The target is a YcnI-like domain-containing protein from Streptomyces, and the sequence shown may be just one domain of it. The binder is an antibody Fv with heavy (HC) and light (LC) variable domains.

Target sequence: MFVFNRAVRRGCRAALVATAVVVTAAGPAAAHVEVKSSNAKALAENVTLDFLAESESDTAGITELRIVLPEGIAPADVTYKEGPKGWEFAPTADGYTVKGPAVAPGVDAEYSVTVRQLPDAKDAAFKTLQTYSR

Starting design: VH: EVQLQESGPSLVKPSQTLSLTCSVTGDSDDTDTWNWIRKFPGNKLEYMGYIRYNGDTDYNPSLESRISITRDTSKNQYYLQLNSVTTEDTATYFCARSRILARGSYWGQGTTLTVSS VL: QAVVTQESALTTSPGETVTLTCRSSTGAITNNQAINWVQEKPDHLFTGLIGGFSKRVPGVPARFSGSLIGDKAALTITGAQTEDEAIYFCALKHNNIWVFGGGTKLTVL

The predicted pose of the binder on its target:
């Protein structure tokens, strides 16, 4: 790749890069998990992700959420910010868990993390699994 | 339901330290975060920071050198300390309980602080 | 630092639908972003209305709804009532800190 190609792109660097990443939850529980981001631009840094896992049970409480991170985000790039009372974050080989005392039956579980940088990709899918008390 | 009530002095001199208490009564909380927000004259709101149940804090960077949020879980009390106050710290101070994002927040009634010589 | 902008004042009548808007200086608000709405009534009575996933806080009347309209967040009151006269604030999360708008004073005549 040529240096002049880099220089031409610098000369055409407008104030905004409009590339956006679609941040979603995926996997068996994905219909019941929503995610919001503080910045959806590709390669955005220090992005806060807010997760809402909707309860599927009136009789059992959510105790754990397990996340498989999309390509381009390593577990070490994720920092836990907020979650249900008494819940703890732990990295795994391909993502992380947040878990603790069960939330009340029928109550949604919410938590937040910060990721160091979003990938340079059209999509960032966070595969999620919910575990209930029993 | 949960009730939050702020208490503390109504008048503080410049350069002093403001200390406020948020007293919580009602339901056992499943809320992880307890927030401090202030409202300036002219209806401007500023988020100050939070404390988690486990004691972890996160502060608005504009206040980070002066702010401290602590708690005593045995008393269900949350504390705000703001050092080196100036007249620009005159505001009504609120504590707020929220579940993260999806369910909104519950606010205390607020306590008005004037910083004046 | 981010600036969040709201209409300073709006007037409506009982039974009418009114929409309050909220925009960010950092760019268009998208449905990936979390938006909170709170209501302030006289004597500093703050009540959460809409949480960050557009969910009504428990106990909030169904006439309140949060949405996106174009590049702005919106709070719609469908069938405004006289007790809805209040100041309404939106909040956006920037760098893990909530940033509030300046508030919209809603008058219901």

The site consists of strands and adjoining loops, with many charged side chains. In the starting model, the HC faces Lys81 through Lys85, Asp50 and Glu110, while the LC covers Glu34 through Ser37 and Asp50 through Glu54. Residues without an HC or LC prefix belong to the target, and numbering runs sequentially along each chain rather than following an antibody scheme. All structures and binding effects here are computed, and only experiments could confirm them. The starting design serves as the first lead.

## Candidate 1: LC K55Y

LC Lys55, in CDR-L2, forms a salt bridge with Glu54. With tyrosine in its place, the candidate ranks worse than the current lead and is set aside. The tyrosine finds no lasting partner, the pose shifts, and LC Phe53 loses Glu34, Val35 and Lys36. A new salt bridge between HC Arg52 and Glu82 comes with HC Asp56 close to that same acid. The lysine's charge probably helps hold CDR-L2 in position.

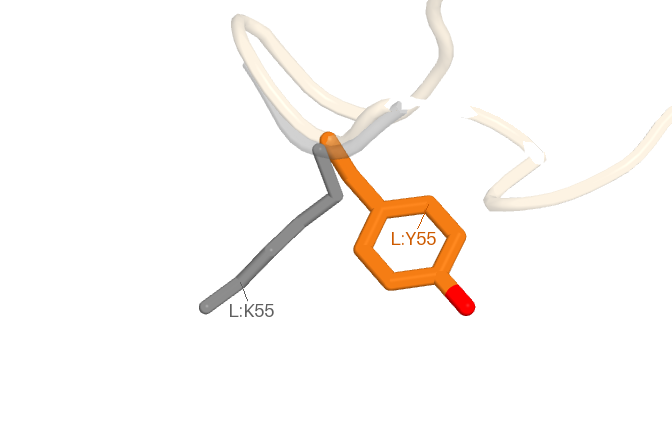
LC K55Y, with the old binder laid onto the new pose, the old side chain in gray and the new in orange; target residues, blue in the close-ups, are too distant to appear here. Here and below, any dashes link polar atoms that lie close in one sampled model; some don't hold up in repeat predictions, and the text doesn't count them.

## Candidate 2: HC Y50R and D58S

Both edits lie in CDR-H2. HC Tyr50 hydrogen-bonds to the Lys81 backbone and rests against Glu82, while HC Asp58 pairs with the Lys81 charge. Predicted affinity falls sharply, and the lead is unchanged. No reliable pose emerges. Removing an acid and adding a base near Lys81 may be unfavorable, but the two effects cannot be separated.

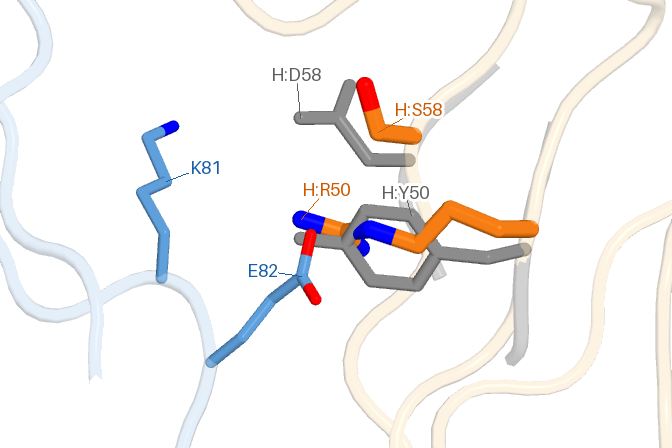
HC Y50R and D58S, laid onto the earlier pose beside Lys81 and Glu82.

## Candidate 3: LC F53Y and K55S

LC Phe53 lies across Glu34, Val35, Lys36, Asp50, Phe51 and Leu52, and LC Lys55 bridges to Glu54. Editing both is predicted to be severely damaging, so neither edit is kept. The complex cannot be modelled with confidence. Serine, like the tyrosine tried earlier, lacks the charge to pair with Glu54, and a hydroxyl on the closely surrounded ring may carry a further cost.

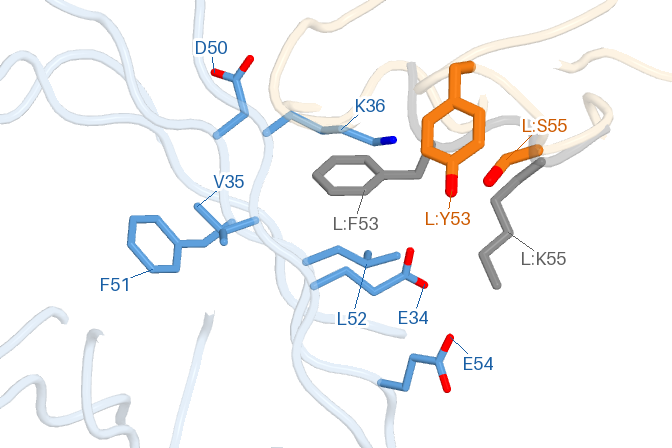
LC F53Y and K55S, laid onto the earlier pose with Glu34 through Lys36, Asp50 through Leu52 and Glu54.

## Candidate 4: LC A34E

LC Ala34, in CDR-L1, only grazes Lys36 and Asp50. The glutamate variant ranks far worse and is dropped. Its placement on the target is uncertain. Although glutamate could in principle pair with Lys36, it may be too large for this space and would bring negative charge near Asp50.

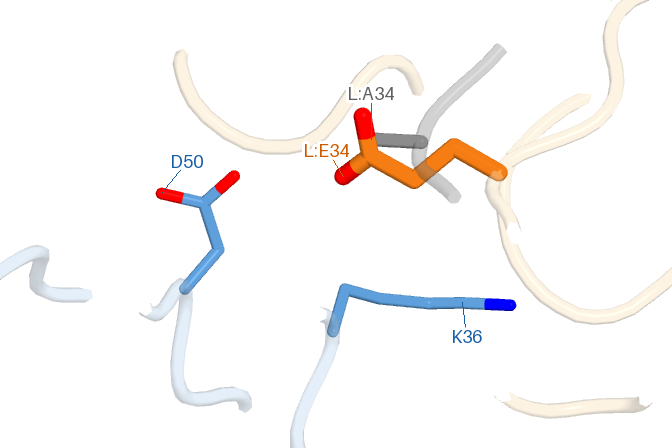
LC A34E near Lys36 and Asp50.

## Candidate 5: HC D29I and D32N

In CDR-H1, HC Asp29 hydrogen-bonds to Lys85 through its backbone, and HC Asp32 sits against Gly83, Pro84 and Lys85. Replacing both causes a large fall in predicted affinity, and the lead stays. There is no dependable pose to inspect. The pair removes negative charge near Lys85 and may reshape the loop, though either edit could be responsible.

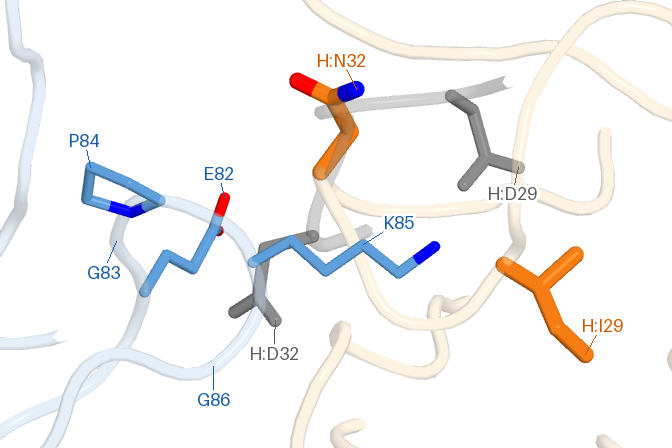
HC D32N and D29I, laid onto the earlier pose alongside Glu82 through Gly86.

## Candidate 6: HC R103H

HC Arg103, in CDR-H3, has only marginal contact with Val107, Asp108 and Glu110. Histidine here is predicted to be advantageous, and this candidate becomes the current lead. The new side chain hydrogen-bonds to Glu82. A compact polar ring with a defined partner probably contributes more than a flexible arginine that is near acids without pairing with them.

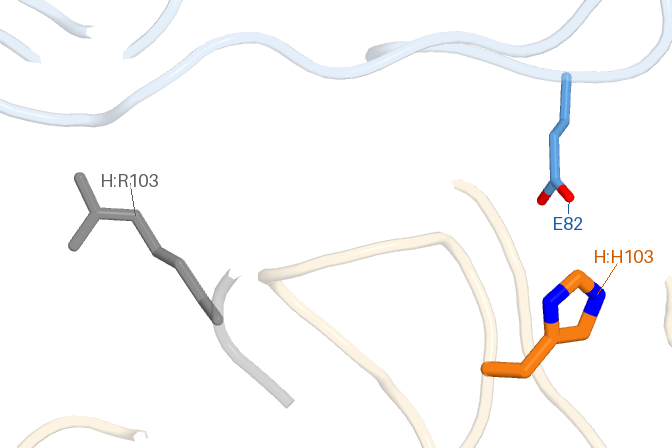
HC R103H with Glu82, the old binder laid onto the new pose.

## Candidate 7: HC T31S

HC Thr31, in CDR-H1, brushes Lys85. Serine ranks worse, so threonine stays. The contact with Lys85 remains just as faint and does not explain the difference. Threonine's branched side chain may help steady the loop.

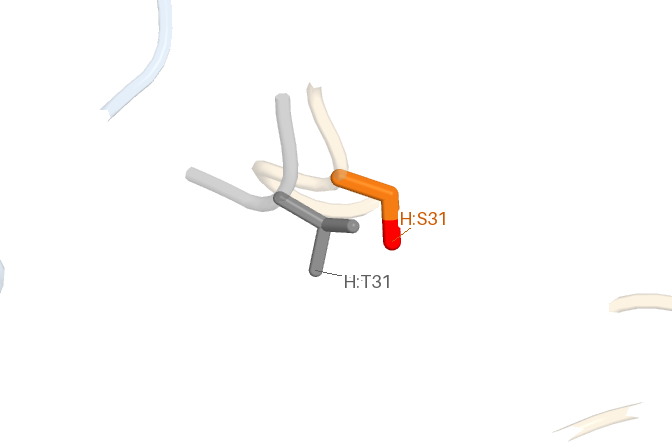
HC T31S, with no target residue close enough to be drawn.

## Candidate 8: LC H94Y

LC His94, in CDR-L3, makes no persistent contact with the target. Predicted affinity rises with tyrosine, and the edit joins HC R103H in the current lead. The tyrosine has no stable partner either, but contacts change elsewhere. HC Arg52 gains a salt bridge with Glu82, HC Arg99 bonds to the Asp108 backbone, and LC Asn32 bonds to the Val35 backbone. Meanwhile, HC Tyr50 releases Lys81 and Glu82, and HC Asp32 leaves Lys85. The benefit is probably indirect, perhaps through how the loops sit together.

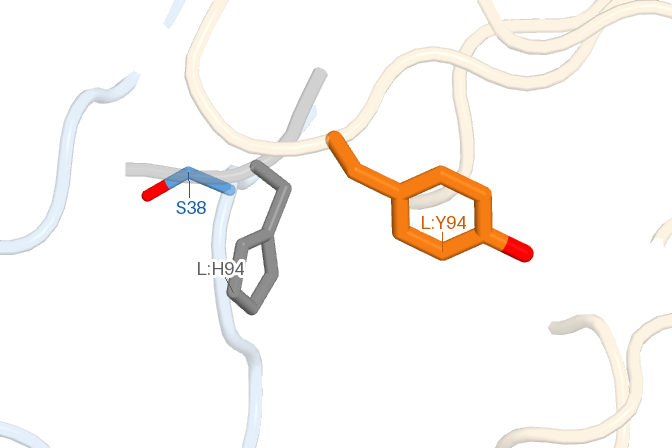
LC H94Y near Ser38.

## Candidate 9: HC R52W and LC K93H

HC Arg52, in CDR-H2, lies against Glu82 and forms a salt bridge with it. LC Lys93, in CDR-L3, forms another with Asp50. The double edit ranks better and is carried forward as the current lead.

The pose shifts, with the tryptophan covering Thr48, Lys81, Glu82 and Ser112 and the histidine meeting Ser38 and Thr48. HC Thr33 and HC Tyr53 engage Glu82, and HC Asn54 bonds to the Tyr80 backbone, while HC Arg99 loses Asp108 and Glu110. Broad ring packing and backbone hydrogen bonds appear to outweigh the lost salt bridges, but neither edit can be credited alone.

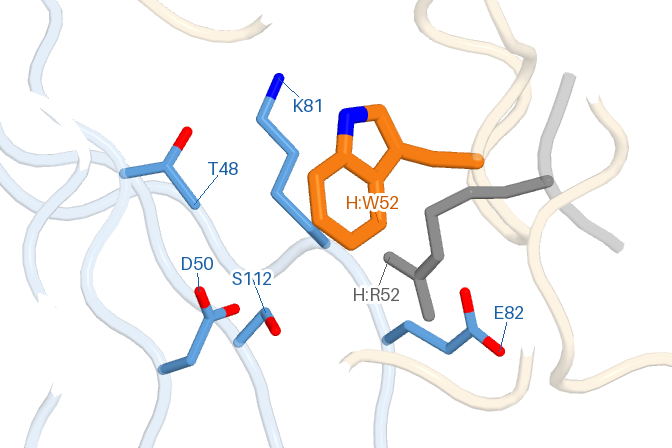
HC R52W among Thr48, Asp50, Lys81, Glu82 and Ser112, with the old binder laid onto the new pose.

## Candidate 10: HC N54E and L101Q

HC Asn54, in CDR-H2, hydrogen-bonds to the backbones of Tyr80 and Lys81 and lies against Lys81. HC Leu101, in CDR-H3, rests on Asp50. Together, the edits are predicted to be strongly damaging and are discarded. In the shifted pose, the glutamate has no steady partner and the glutamine lies against Glu56. HC Trp52 loses Thr48 and Ser112, and HC Thr33 loses its bond to Glu82. Losing either asparagine's fit along the strand or leucine's packing could dislodge the HC.

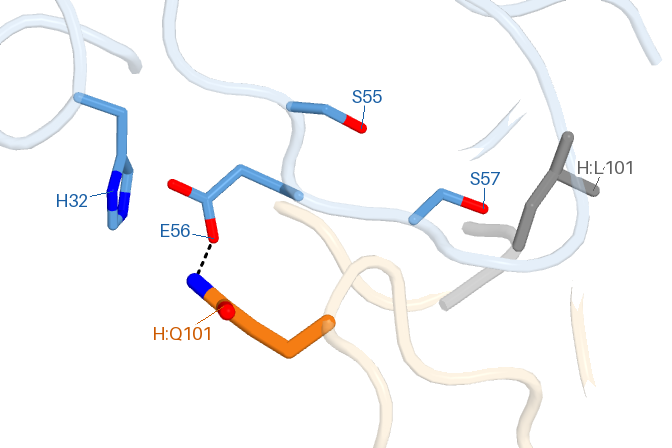
HC L101Q near His32, Ser55, Glu56 and Ser57, with the old binder laid onto the new pose.

## Candidate 11: LC A34E

This edit returns in the current lead, where LC Ala34 now sits against Lys36. Predicted affinity again falls steeply, and alanine is retained. Once more, the model gives no trustworthy pose. The same result in both backgrounds suggests a local problem of size or charge.

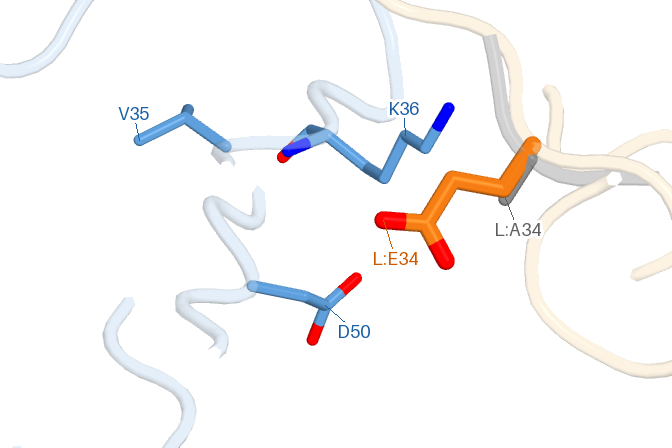
LC A34E, laid onto the earlier pose by Val35, Lys36 and Asp50.

## Candidate 12: HC S28T and LC Y94H

HC Ser28, in CDR-H1, lightly contacts Lys85, and LC Tyr94, here returned to histidine, skims Ser38. The candidate ranks far worse, leaving the lead in place. Its binding mode is unresolved, and such faint contacts explain little. The result agrees with the earlier preference for tyrosine, although the HC edit may also contribute.

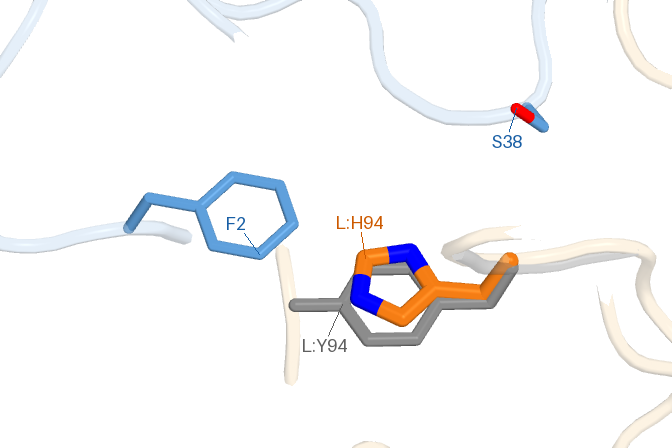
LC Y94H, laid onto the earlier pose near Phe2 and Ser38.

## Candidate 13: HC Y53T and LC N96R

HC Tyr53, in CDR-H2, leans on Glu82. LC Asn96, in CDR-L3, hydrogen-bonds to Ser38 and Thr48 and to the backbones of Asn46 and Thr48. A large drop in predicted affinity follows, and both edits are set aside. No convincing complex is obtained. Arginine is probably too long to reproduce asparagine's close-range bonds, and threonine offers less surface than a ring, but their separate costs are unknown.

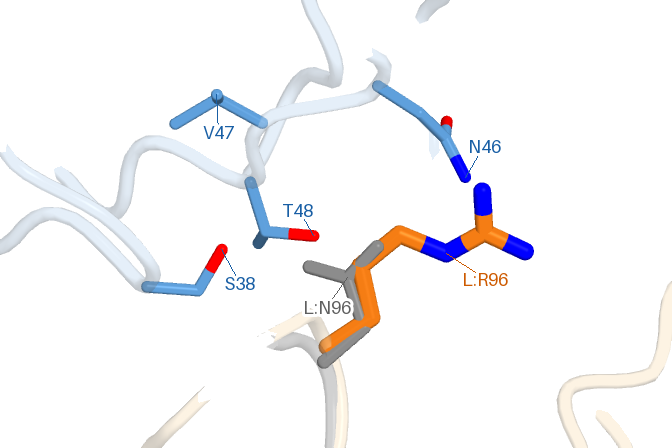
LC N96R, laid onto the earlier pose with Ser38, Asn46, Val47 and Thr48.

## Candidate 14: LC A34I

Isoleucine replaces LC Ala34, which lies against Lys36. The edit is predicted to be highly damaging and is not kept. Isoleucine contacts both Lys36 and Ser37, but LC Gln33 loses its backbone hydrogen bond to Lys36, and LC Phe53 loses Glu34 and Lys36. Since both a charged and a nonpolar replacement fare badly, bulk is the likeliest shared cause.

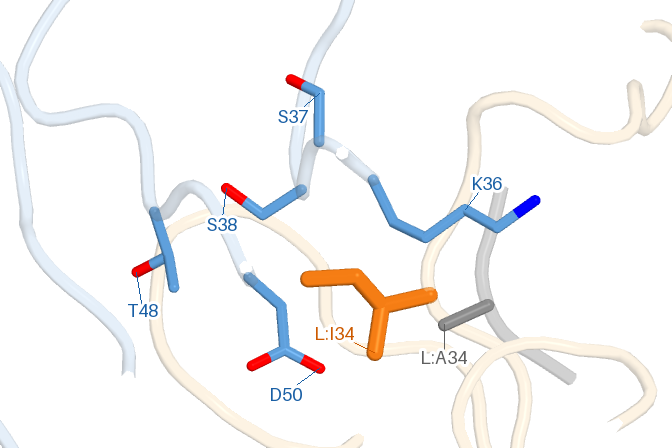
LC A34I among Lys36, Ser37, Ser38, Thr48 and Asp50.

## Final design and target preferences

The best design overall is candidate 9, which carries HC R52W and R103H with LC K93H and H94Y. It ranks far better than the start and has a confidently predicted interface, although the hydrogen bond from HC His103 to Glu82 is no longer evident.

Final design: VH: EVQLQESGPSLVKPSQTLSLTCSVTGDSDDTDTWNWIRKFPGNKLEYMGYIWYNGDTDYNPSLESRISITRDTSKNQYYLQLNSVTTEDTATYFCARSRILAHGSYWGQGTTLTVSS VL: QAVVTQESALTTSPGETVTLTCRSSTGAITNNQAINWVQEKPDHLFTGLIGGFSKRVPGVPARFSGSLIGDKAALTITGAQTEDEAIYFCALHYNNIWVFGGGTKLTVL

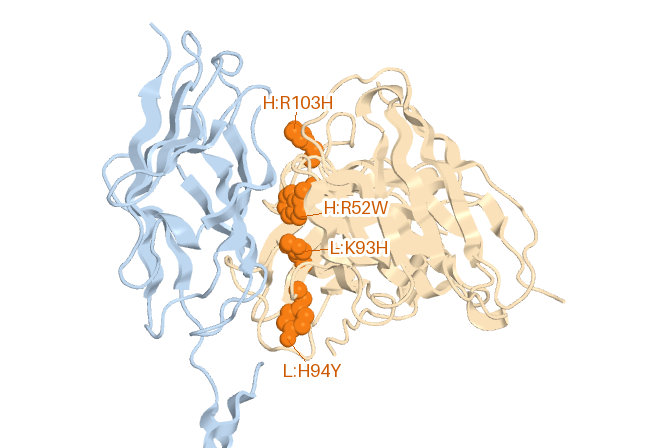
The final complex, with the target in pale blue, the binder in pale orange and side chains that differ from the start as orange spheres.

On the HC side, the predictions favor aromatic cover around Lys81 and Glu82 from HC Trp52 and HC Tyr53, with HC Asn54 bonding along the target backbone and HC Asp56 pairing with Lys81. HC Leu101 and HC Ala102 meet Asp50 and Glu110. Single edits support histidine over arginine at HC 103 and threonine over serine at HC 31.

On the LC side, the favored arrangement has LC Phe53 spanning the strands around Lys36 and Asp50, a positive LC Lys55 facing Glu54, and a small LC Ala34 that lets CDR-L1 hydrogen-bond to Lys36 and Ser37. LC His93, LC Asn95 and LC Asn96 provide compact polar groups around Ser38, Asn39 and Thr48, with tyrosine preferred at LC 94. Several of these positions were changed only in pairs or not at all, so their individual needs remain tentative.

The predictions argue against enlarging LC 34, removing the charge at LC 55, or putting long charged side chains in place of the hydrogen-bonding asparagines. Despite the site's many charges, they favor close fit and backbone hydrogen bonding over simply maximizing salt bridges.